User: How can an antibody grip a largely helical surface where acidic and basic side chains sit among methionines and aromatic rings? The target is a histidine-containing phosphotransfer protein from Malvaceae.

Target: MAASSSREALNRELMDIIRSMEQEGMVDFHFRMVHGMKETNGPYFFASLLPTFCRDSAETFRYLASALGQTVLNYHNLVELSIKIKGSASSIGACRMADACDAVQRAAERREDKESLVTALNAAKQVFVGVQEKMNTLVQLERRIISRETAGP

Starting Fv: VH: EVKLVESGGDLVKPGGSLKLSCAASGFNFDLNFMSWVRQTPDKRLEWVATINNIGNKKYYPDSVKGRFTISRDNAKNTLYLQMSSLKSEDTAMYYCARINLRREPGMDYWGQGTTVTVSS VL: DIELTQSPSSLTVTAGEKVTMSCKSSQSLYKKLEDVELLTWYQQKPGQPPKLLIYWASNRASGVPDRFTGSGSGRDFTLTISSVQAEDLAVYYCQNLDVSLITFGAGTKLELK

Predicted structure:
Amino acid sequence: MAASSSREALNRELMDIIRSMEQEGMVDFHFRMVHGMKETNGPYFFASLLPTFCRDSAETFRYLASALGQTVLNYHNLVELSIKIKGSASSIGACRMADACDAVQRAAERREDKESLVTALNAAKQVFVGVQEKMNTLVQLERRIISRETAGP
Amino acid sequence: EVKLVESGGDLVKPGGSLKLSCAASGFNFDLNFMSWVRQTPDKRLEWVATINNIGNKKYYPDSVKGRFTISRDNAKNTLYLQMSSLKSEDTAMYYCARINLRREPGMDYWGQGTTVTVSS
Amino acid sequence: DIELTQSPSSLTVTAGEKVTMSCKSSQSLYKKLEDVELLTWYQQKPGQPPKLLIYWASNRASGVPDRFTGSGSGRDFTLTISSVQAEDLAVYYCQNLDVSLITFGAGTKLELK
């Protein structure tokens, strides 16, 4: 086989993954538009944005899990953390994750019991894990595409 | 039922200021991008501003940049447009609109509008 | 800046006739990386706010009758009404839906004889 795939083949593979994510409802059209922003923000925009989003989200999920492990629940804190993840997910177009985090937020606002909140959090974490797996793949493809675009003379 | 209700339109003198509001109900306001669009007396539609769901990204055309500020209060499900240094060409019906980014991208719900008249 | 030019500015037709109207963009609305046409159509009936008709140049929004067809690509787009009905009296607007820079055409007014 060729030692590496052509830039065009890599772009097709990347876009096929994005289309698949859209078809299953994981992301909305804003995610595709965010990918296109590299034309105005530079070639590394998407490849740097996705790892930052995943790292920050994982950290906030850890804080949420810790907050739910306390003997006395701070519902205000749970709402604030849920809004933070929901906002980040919406801003990048991760609509399924945003919806799942909204469910955590609403459960906390209604002051539902710990078991209900843990159920909602676990559902949101599962969505996040799926998003993270896809985004890691996209980042690896994007870095390979950039490598072909920036190869010198 | 999605509802968007604009208010705050008035008659103002050139150079004046005015703040418009849009009350939203029937959907998760804080999951949606929102926009202001105006319709001038000649029936032209002109985009005025867009704000993302959490309010930290705002977009304007050059014609209003620096004079208008879009904002939102997600706790009150309310969108705002602060207008200053008003000119006669700002006379229009101002609509608030929800931007759908999901399966059917577009401004899928609009309010009834509120009228701003800038006249000396 | 993207300029959208709609033609004709108005049309007068008899119910049941086929109507075609044009929207031309100063720049291509095809986004290669996104693989979409950023062209949207709205219908505004008298006394009402605009209503979403067509997204991404050719896709009908939910609840829009199948007599409405959007077509075209790049810089040239068309809205067709296959058999005009009385309730289609409206102004039709095209739009470039780029959230960072949204533009509208001047509209095509549809009137019935």
């Amino acid at each position: 086989m060729a030692a590496s795939s052509s830039r065009e083949a890599l772009n097709r593979e990347l876009m096929d993954i994005i289309r698949s994510m859209e078809q299953e409802g994981m992301v909305d059209f804003h995610f595709r538009m965010v990918h296109g922003m590299k034309e105005t923000n530079g070639p590394y925009f998407f490849a740097s944005l996705l790892p930052t989003f995943c790292r920050d989200s994982a950290e906030t999920f850890r804080y949420l899990a810790s907050a739910l492990g306390q003997t006395v629940l701070n519902y205000h804190n749970l709402v604030e953390l849920s809004i933070k993840i929901k906002g980040s997910a919406s801003s990048i177009g991760a609509c399924r994750m945003a919806d799942a985090c909204d469910a955590v937020q609403r459960a906390a606002e209604r002051r539902e019991d710990k078991e209900s909140l843990v159920t909602a959090l676990n559902a949101a974490k599962q969505v996040f894990v799926g998003v993270q797996e896809k985004m890691n793949t996209l980042v690896q493809l994007e870095r390979r595409i950039i490598s072909r675009e920036t190869a010198g003379p | 039922e999605v509802k968007l209700v604009e208010s705050g339109g008035d008659l103002v003198k050139p150079g004046g200021s005015l703040k418009l509001s849009c009350a939203a109900s029937g959907f998760n306001f804080d999951l949606n991008f929102m926009s202001w669009v105006r319709q001038t007396p000649d029936k032209r539609l002109e985009w005025v501003a867009t704000i993302n769901n959490i309010g930290n990204k705002k977009y304007y055309p050059d014609s209003v940049k620096g004079r208008f500020t879009i904002s939102r209060d997600n706790a009150k499900n309310t969108l705002y447009l602060q207008m200053s240094s008003l000119k006669s060409e700002d006379t229009a019906m101002y609509y608030c609109a929800r931007i759908n980014l999901r399966r059917e991208p577009g401004m899928d719900y609009w309010g009834q509008g509120t009228t701003v008249t800038v006249s000396s | 800046d993207i300029e959208l030019t709609q033609s004709p500015s108005s049309l007068t037709v008899t119910a049941g006739e086929k109507v075609t109207m044009s929207c031309k963009s100063s720049q291509s609305l095809y986004k290669k990386l996104e693989d979409v046409e950023l062209l949207t159509w709205y219908q505004q009936k008298p006394g009402q706010p605009p209503k979403l008709l067509i997204y991404w140049a050719s896709n009908r929004a939910s609840g829009v009758p199948d007599r409405f067809t959007g077509s075209g690509s790049g810089r040239d787009f068309t809205l067709t009404i296959s058999s005009v009905q009385a309730e289609d009296l409206a102004v039709y607007y095209c739009q470039n839906l780029d959230v960072s820079l949204i533009t509208f055409g001047a509209g095509t007014k549809l009137e019935l004889k």

Model: It has to pair charges and cover nonpolar patches at the same time. All structures and outcomes here are computed, and none is measured. Antibody residues carry H: or L: for the heavy or light chain, numbered sequentially along each; unprefixed residues belong to the target. Each candidate is compared with the baseline, the best design so far.

User: H:R102, in CDR-H3, lies against C95 and forms a salt bridge with D99. Does H:R102N strengthen or weaken the complex?

Model: It is predicted to weaken it greatly, and no reliable pose emerges. Asparagine probably lacks the reach and charge to pair with D99.

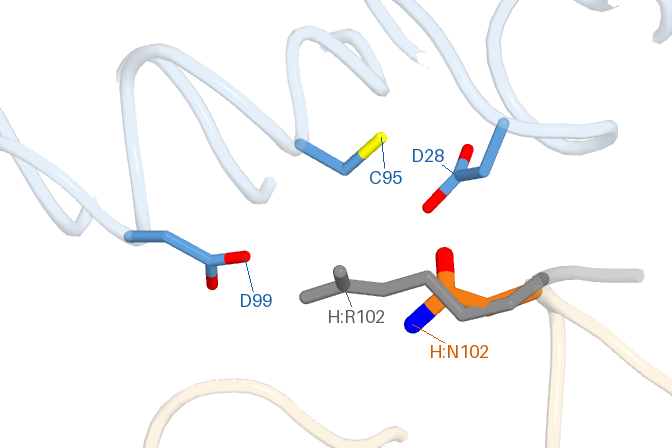
H:R102N overlaid on the baseline's pose near C95 and D99, with the old side chain gray, the new one orange and target residues blue. In every panel, a dashed line is a polar contact in that particular model; the text counts only contacts that most of the models share.

User: H:F33, in CDR-H1, rests on the target's H30. How does H:F33H change affinity?

Model: Predicted affinity falls sharply, with no dependable placement. Histidine is smaller and more polar, so it may cover H30 less well.

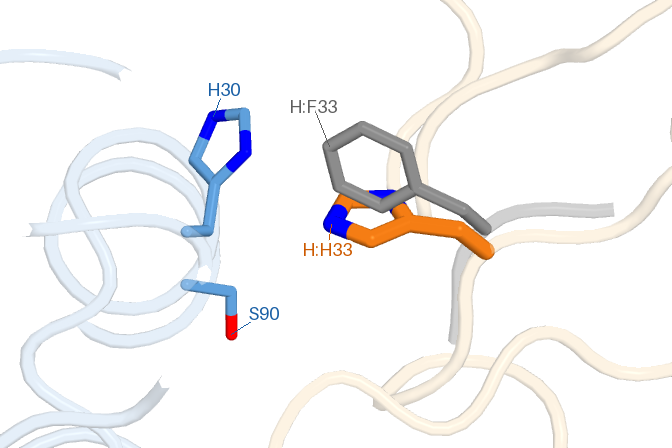
H:F33H near H30 and S90.

User: In the same loop, H:D30 pairs with K86 and R106 but sits near the like-charged D102, while H:L31 contacts K86 and D102. With H:D30S+H:L31K, would the complex be more or less stable?

Model: Much less stable in the prediction, with the pose uncertain. Losing an acid and adding a base beside K86 could both hurt, but their effects cannot be separated.

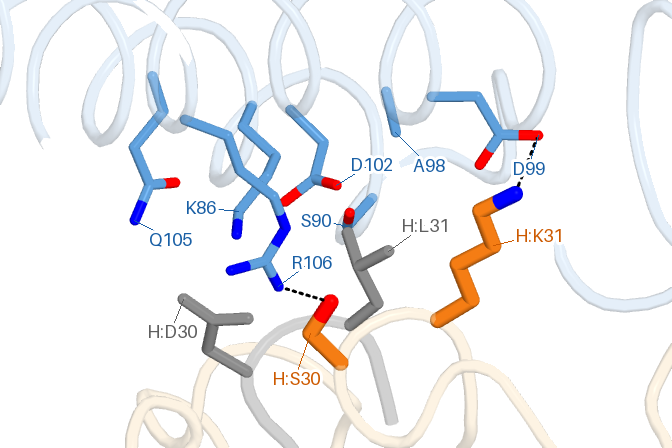
H:D30S+H:L31K near K86, D102 and R106.

User: Does H:R102I, replacing the arginine at C95 and D99, strengthen or weaken the complex?

Model: The modelled complex is far weaker and has no clear arrangement. Nonpolar bulk apparently cannot substitute for the salt bridge.

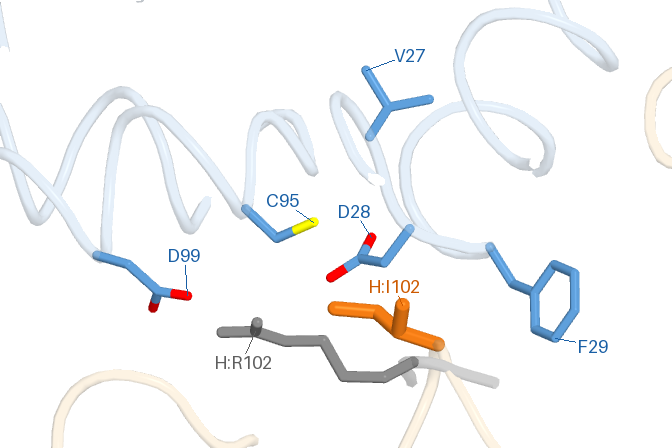
H:R102I overlaid on the baseline's pose near C95 and D99.

User: H:N52, in CDR-H2, grazes S91, and H:P105, in CDR-H3, sits on F29. How does H:N52T+H:P105Y change affinity?

Model: It is expected to drop steeply, and the docking is unresolved. Replacing proline may loosen the loop or crowd F29, though H:N52T could also be responsible.

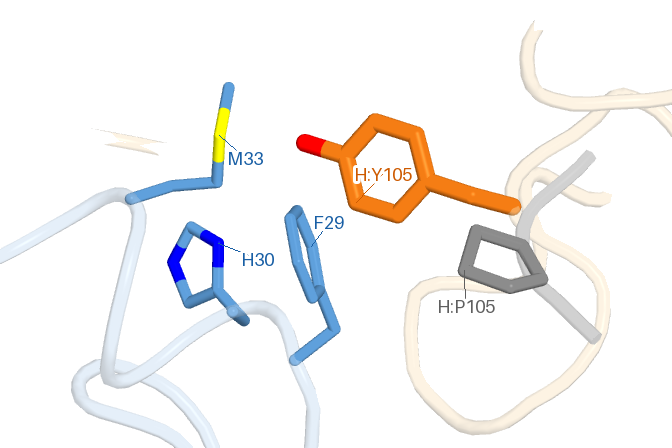
H:P105Y near F29, H30 and M33.

User: L:D35, in CDR-L1, forms a salt bridge with R19. Would L:D35N make the complex more or less stable?

Model: Far less stable, as computed, with no trustworthy pose. Asparagine has nearly the same shape, which points to the lost charge.

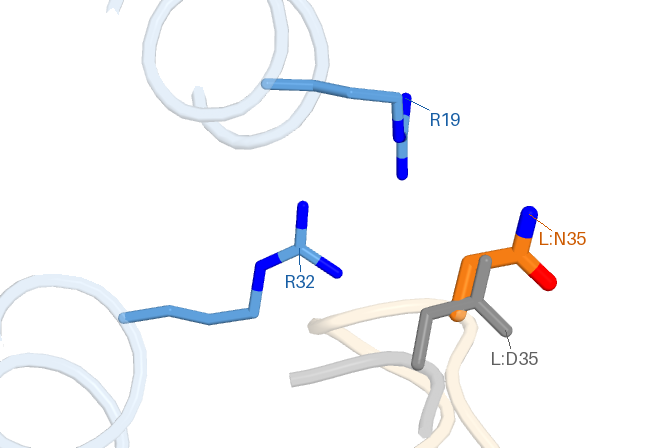
L:D35N near R19 and R32.

User: Does H:R102S, putting a small polar group at that C95 and D99 contact, strengthen or weaken binding?

Model: Predicted binding is much weaker, again without a settled pose. Three different neutral replacements fare alike, suggesting that this position needs a long, positive side chain.

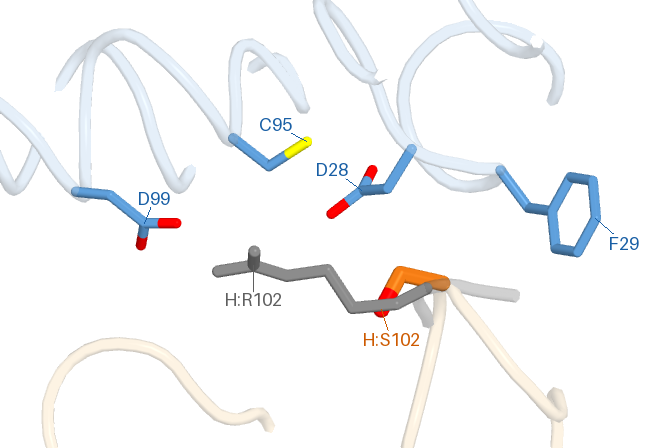
H:R102S overlaid on the baseline's pose near C95 and D99.

User: H:L31 lies against K86 and D102. How does H:L31F alone change affinity?

Model: It raises predicted affinity greatly and becomes the baseline. The ring keeps both contacts and adds A98, probably filling space that leucine leaves open. Elsewhere, H:L101 gains contact with M33, L:L33 with G36 and L:V36 with F29.

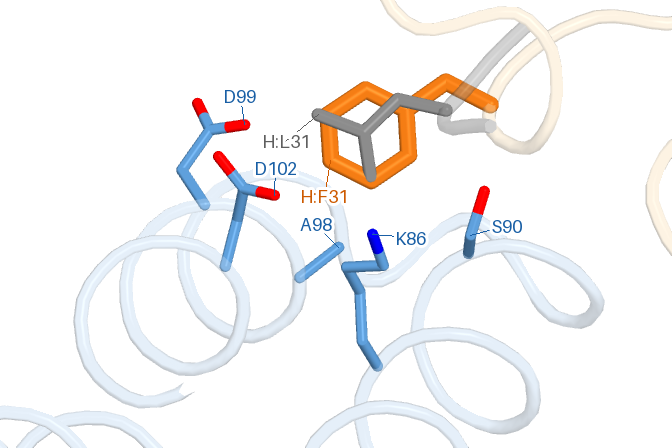
H:L31F near K86, A98 and D102.

User: H:L101, in CDR-H3, touches H30 and M33 and makes a backbone hydrogen bond with F29. Would H:L101S make the complex more or less stable?

Model: The prediction is much less stable. Serine keeps the backbone bond and H30 contact, and adds hydrogen bonds to D28 and H30. However, it loses M33, and L:V36 leaves F29. The extra bonds probably cannot compensate for so short a side chain.

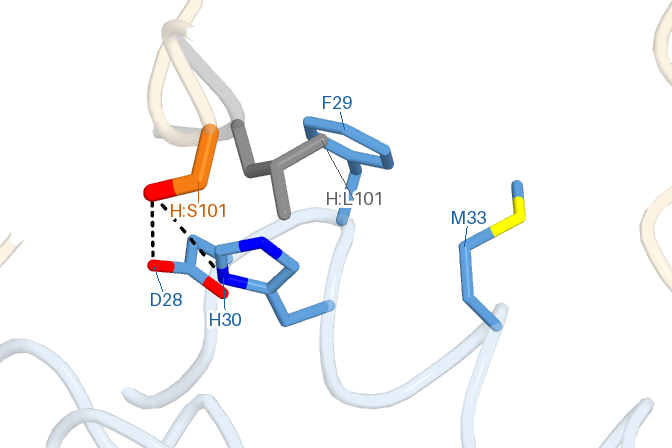
H:L101S near D28, F29, H30 and M33.

User: H:N28, in CDR-H1, now only skims D102 and R106, and H:L101 still meets F29, H30 and M33. Does H:N28T+H:L101K strengthen or weaken the complex?

Model: It strengthens the modelled complex, and both mutations are kept. Lysine gives up M33 but forms a salt bridge with D28, lies along H30 and hydrogen-bonds to the S90 backbone. Its own backbone now bonds to H30, while that of H:R102 takes over F29. Threonine remains peripheral, so lysine's length and charge are the likelier cause, though neither mutation is tested alone.

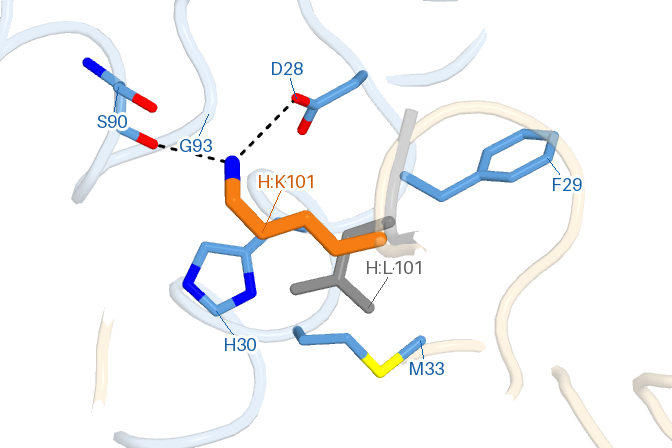
H:L101K near D28, H30 and S90.

User: L:V36, in CDR-L1, just brushes R32 and M33. How does L:V36Y change affinity?

Model: Predicted affinity rises, and the mutation joins the baseline. Tyrosine settles against both residues, plausibly because its ring spans a gap that valine cannot. Neighbouring contacts shift too: L:L33 gains N11, L:E34 gains M15 and H:P105 gains M33, while H:K101 loses its salt bridge with D28.

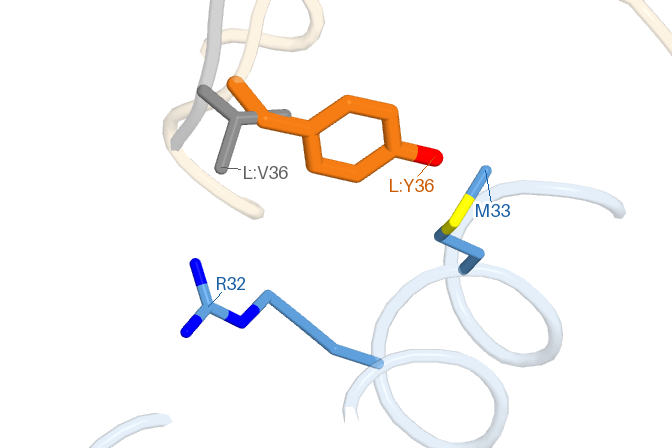
L:V36Y near R32 and M33.

User: In CDR-H3, H:R103 grazes F29, and H:P105 rests on F29 and M33. Would H:R103I+H:P105V make the complex more or less stable?

Model: Much less stable by prediction, with no convincing pose. Both candidates that replace this proline fare badly, hinting that it shapes the loop, but each carries a second mutation.

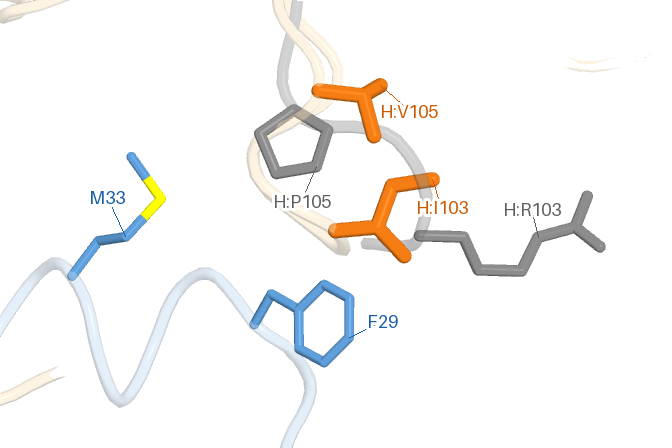
H:R103I+H:P105V overlaid on the baseline's pose near F29 and M33.

User: L:K32, in CDR-L1, has no lasting contact with the target. Does L:K32P strengthen or weaken the complex?

Model: It does neither in the prediction, so the baseline stands. Proline only skims E39, and this position seems to contribute little.

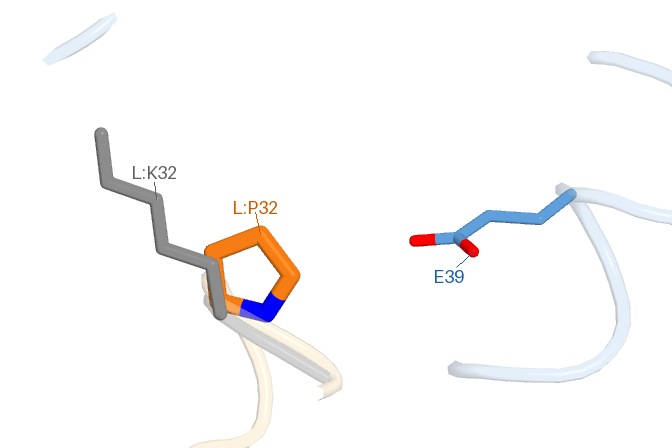
L:K32P near E39.

User: Its neighbour L:L33 lies against N11. How does L:L33G change affinity?

Model: Computed affinity drops sharply, and the placement becomes unreliable. That contact alone hardly explains so large an effect; glycine may also make the loop too flexible.

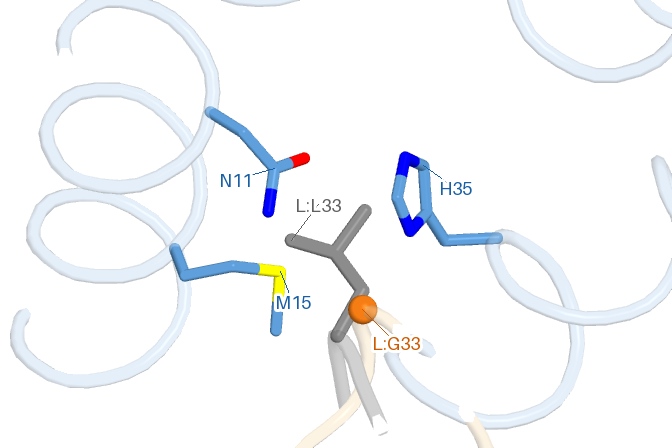
L:L33G near N11, M15 and H35.

User: H:K101 lies along H30 and bonds to the backbones of H30 and S90, while L:D35 now only grazes R32. Would H:K101H+L:D35T make the complex more or less stable?

Model: It is predicted to be less stable. Histidine stays against H30, but its backbone bond moves to F29 and the S90 bond disappears. Threonine scarcely reaches R19 and R32, and H:P105 and L:W56 lose M33. Lysine's lost reach or aspartate's lost charge could each be the cause.

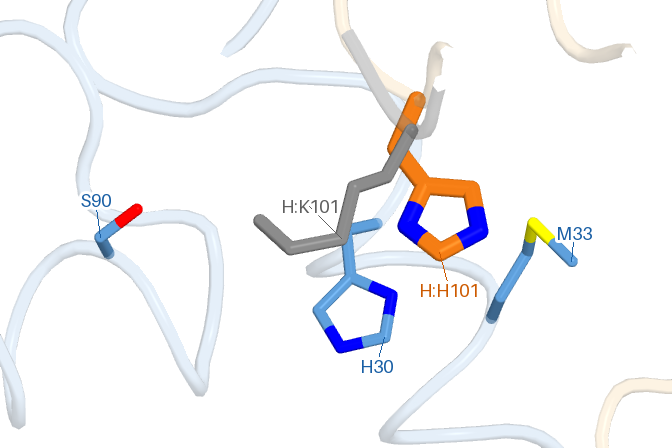
H:K101H near H30, M33 and S90.

User: L:E34 contacts M15, R32, H35 and G36, with hydrogen bonds to the last three. L:L97, in CDR-L3, has no persistent contact. Does L:E34V+L:L97F strengthen or weaken the complex?

Model: It strengthens the predicted complex, and both mutations carry forward. Valine keeps the backbone bond to R32 and nestles against R32 and M33, which phenylalanine just brushes. L:K31 trades its E39 salt bridge for a hydrogen bond to the G36 backbone, and H:K101 regains D28. More nonpolar cover around M33 may help, but the credit cannot be divided.

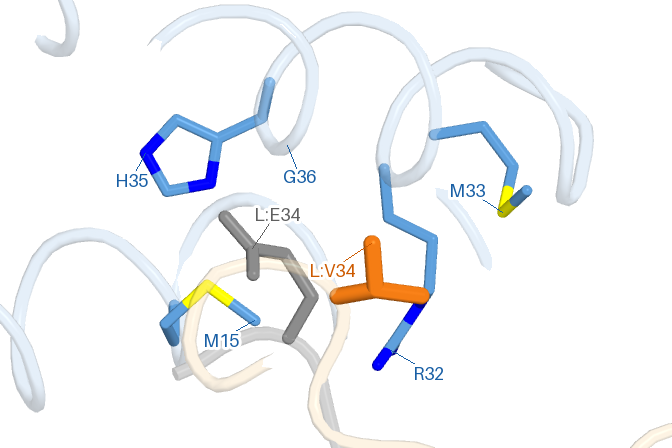
L:E34V near R32, M33, H35 and G36.

User: H:F33 still rests on H30. How does H:F33G change affinity?

Model: It lowers predicted affinity greatly. Glycine makes no lasting contact, H:R102 loses its backbone bond to F29, and L:W56 leaves R32. Together with the histidine result, this suggests that H30 needs a large, nonpolar ring against it.

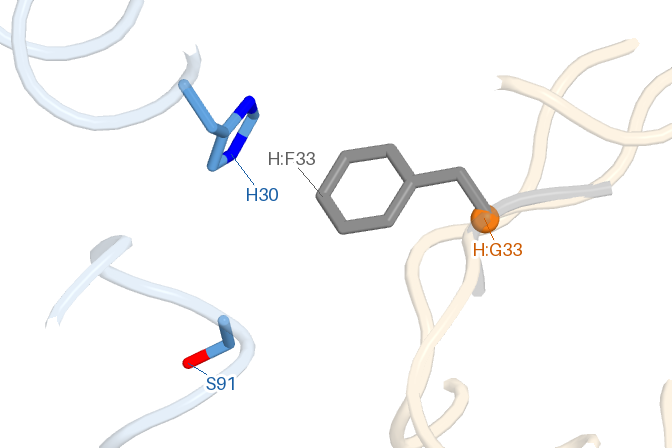
H:F33G near H30 and S91.

User: Which design comes out best overall?

Model: The one carrying H:N28T+H:L31F+H:L101K+L:E34V+L:V36Y+L:L97F. It is predicted to bind far better than the start, with a confidently modelled interface.

Its sequence: VH: EVKLVESGGDLVKPGGSLKLSCAASGFTFDFNFMSWVRQTPDKRLEWVATINNIGNKKYYPDSVKGRFTISRDNAKNTLYLQMSSLKSEDTAMYYCARINKRREPGMDYWGQGTTVTVSS VL: DIELTQSPSSLTVTAGEKVTMSCKSSQSLYKKLVDYELLTWYQQKPGQPPKLLIYWASNRASGVPDRFTGSGSGRDFTLTISSVQAEDLAVYYCQNFDVSLITFGAGTKLELK

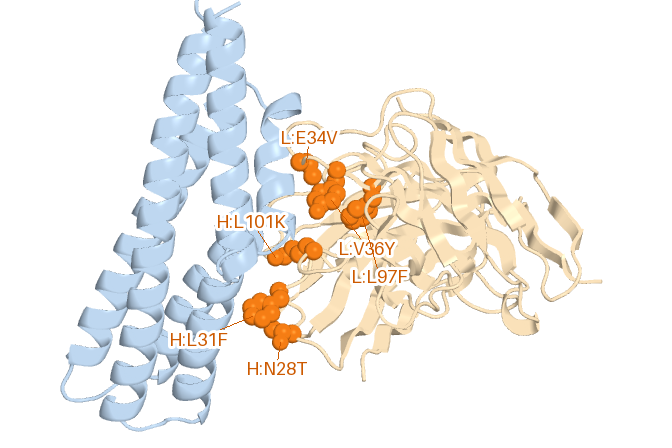
The whole final complex, with the target pale blue, the binder pale orange and side chains that differ from the start as orange spheres.

User: What does this target want from a binder?

Model: The predictions favor long, positive side chains in CDR-H3: arginine at H:102 for D99, and probably lysine at H:101 for D28 and S90, with their backbones bonding to F29 and H30. They favor acids opposite the target's bases, with L:D35 facing R19 and, less certainly, H:D30 facing K86.

They also favor aromatic rings at H:31 against K86 and A98, at H:33 against H30, and at L:36 against R32. H:P105 and L:W56 cover F29, L:V34 covers M33, and L:L33 lies along H35, K38 and E39.

They argue against neutralizing H:R102 or L:D35, shrinking H:F33 or L:L33, and putting a short polar residue at H:101, even one that adds hydrogen bonds. Replacing H:P105 also looks risky, though that evidence comes only from paired mutations.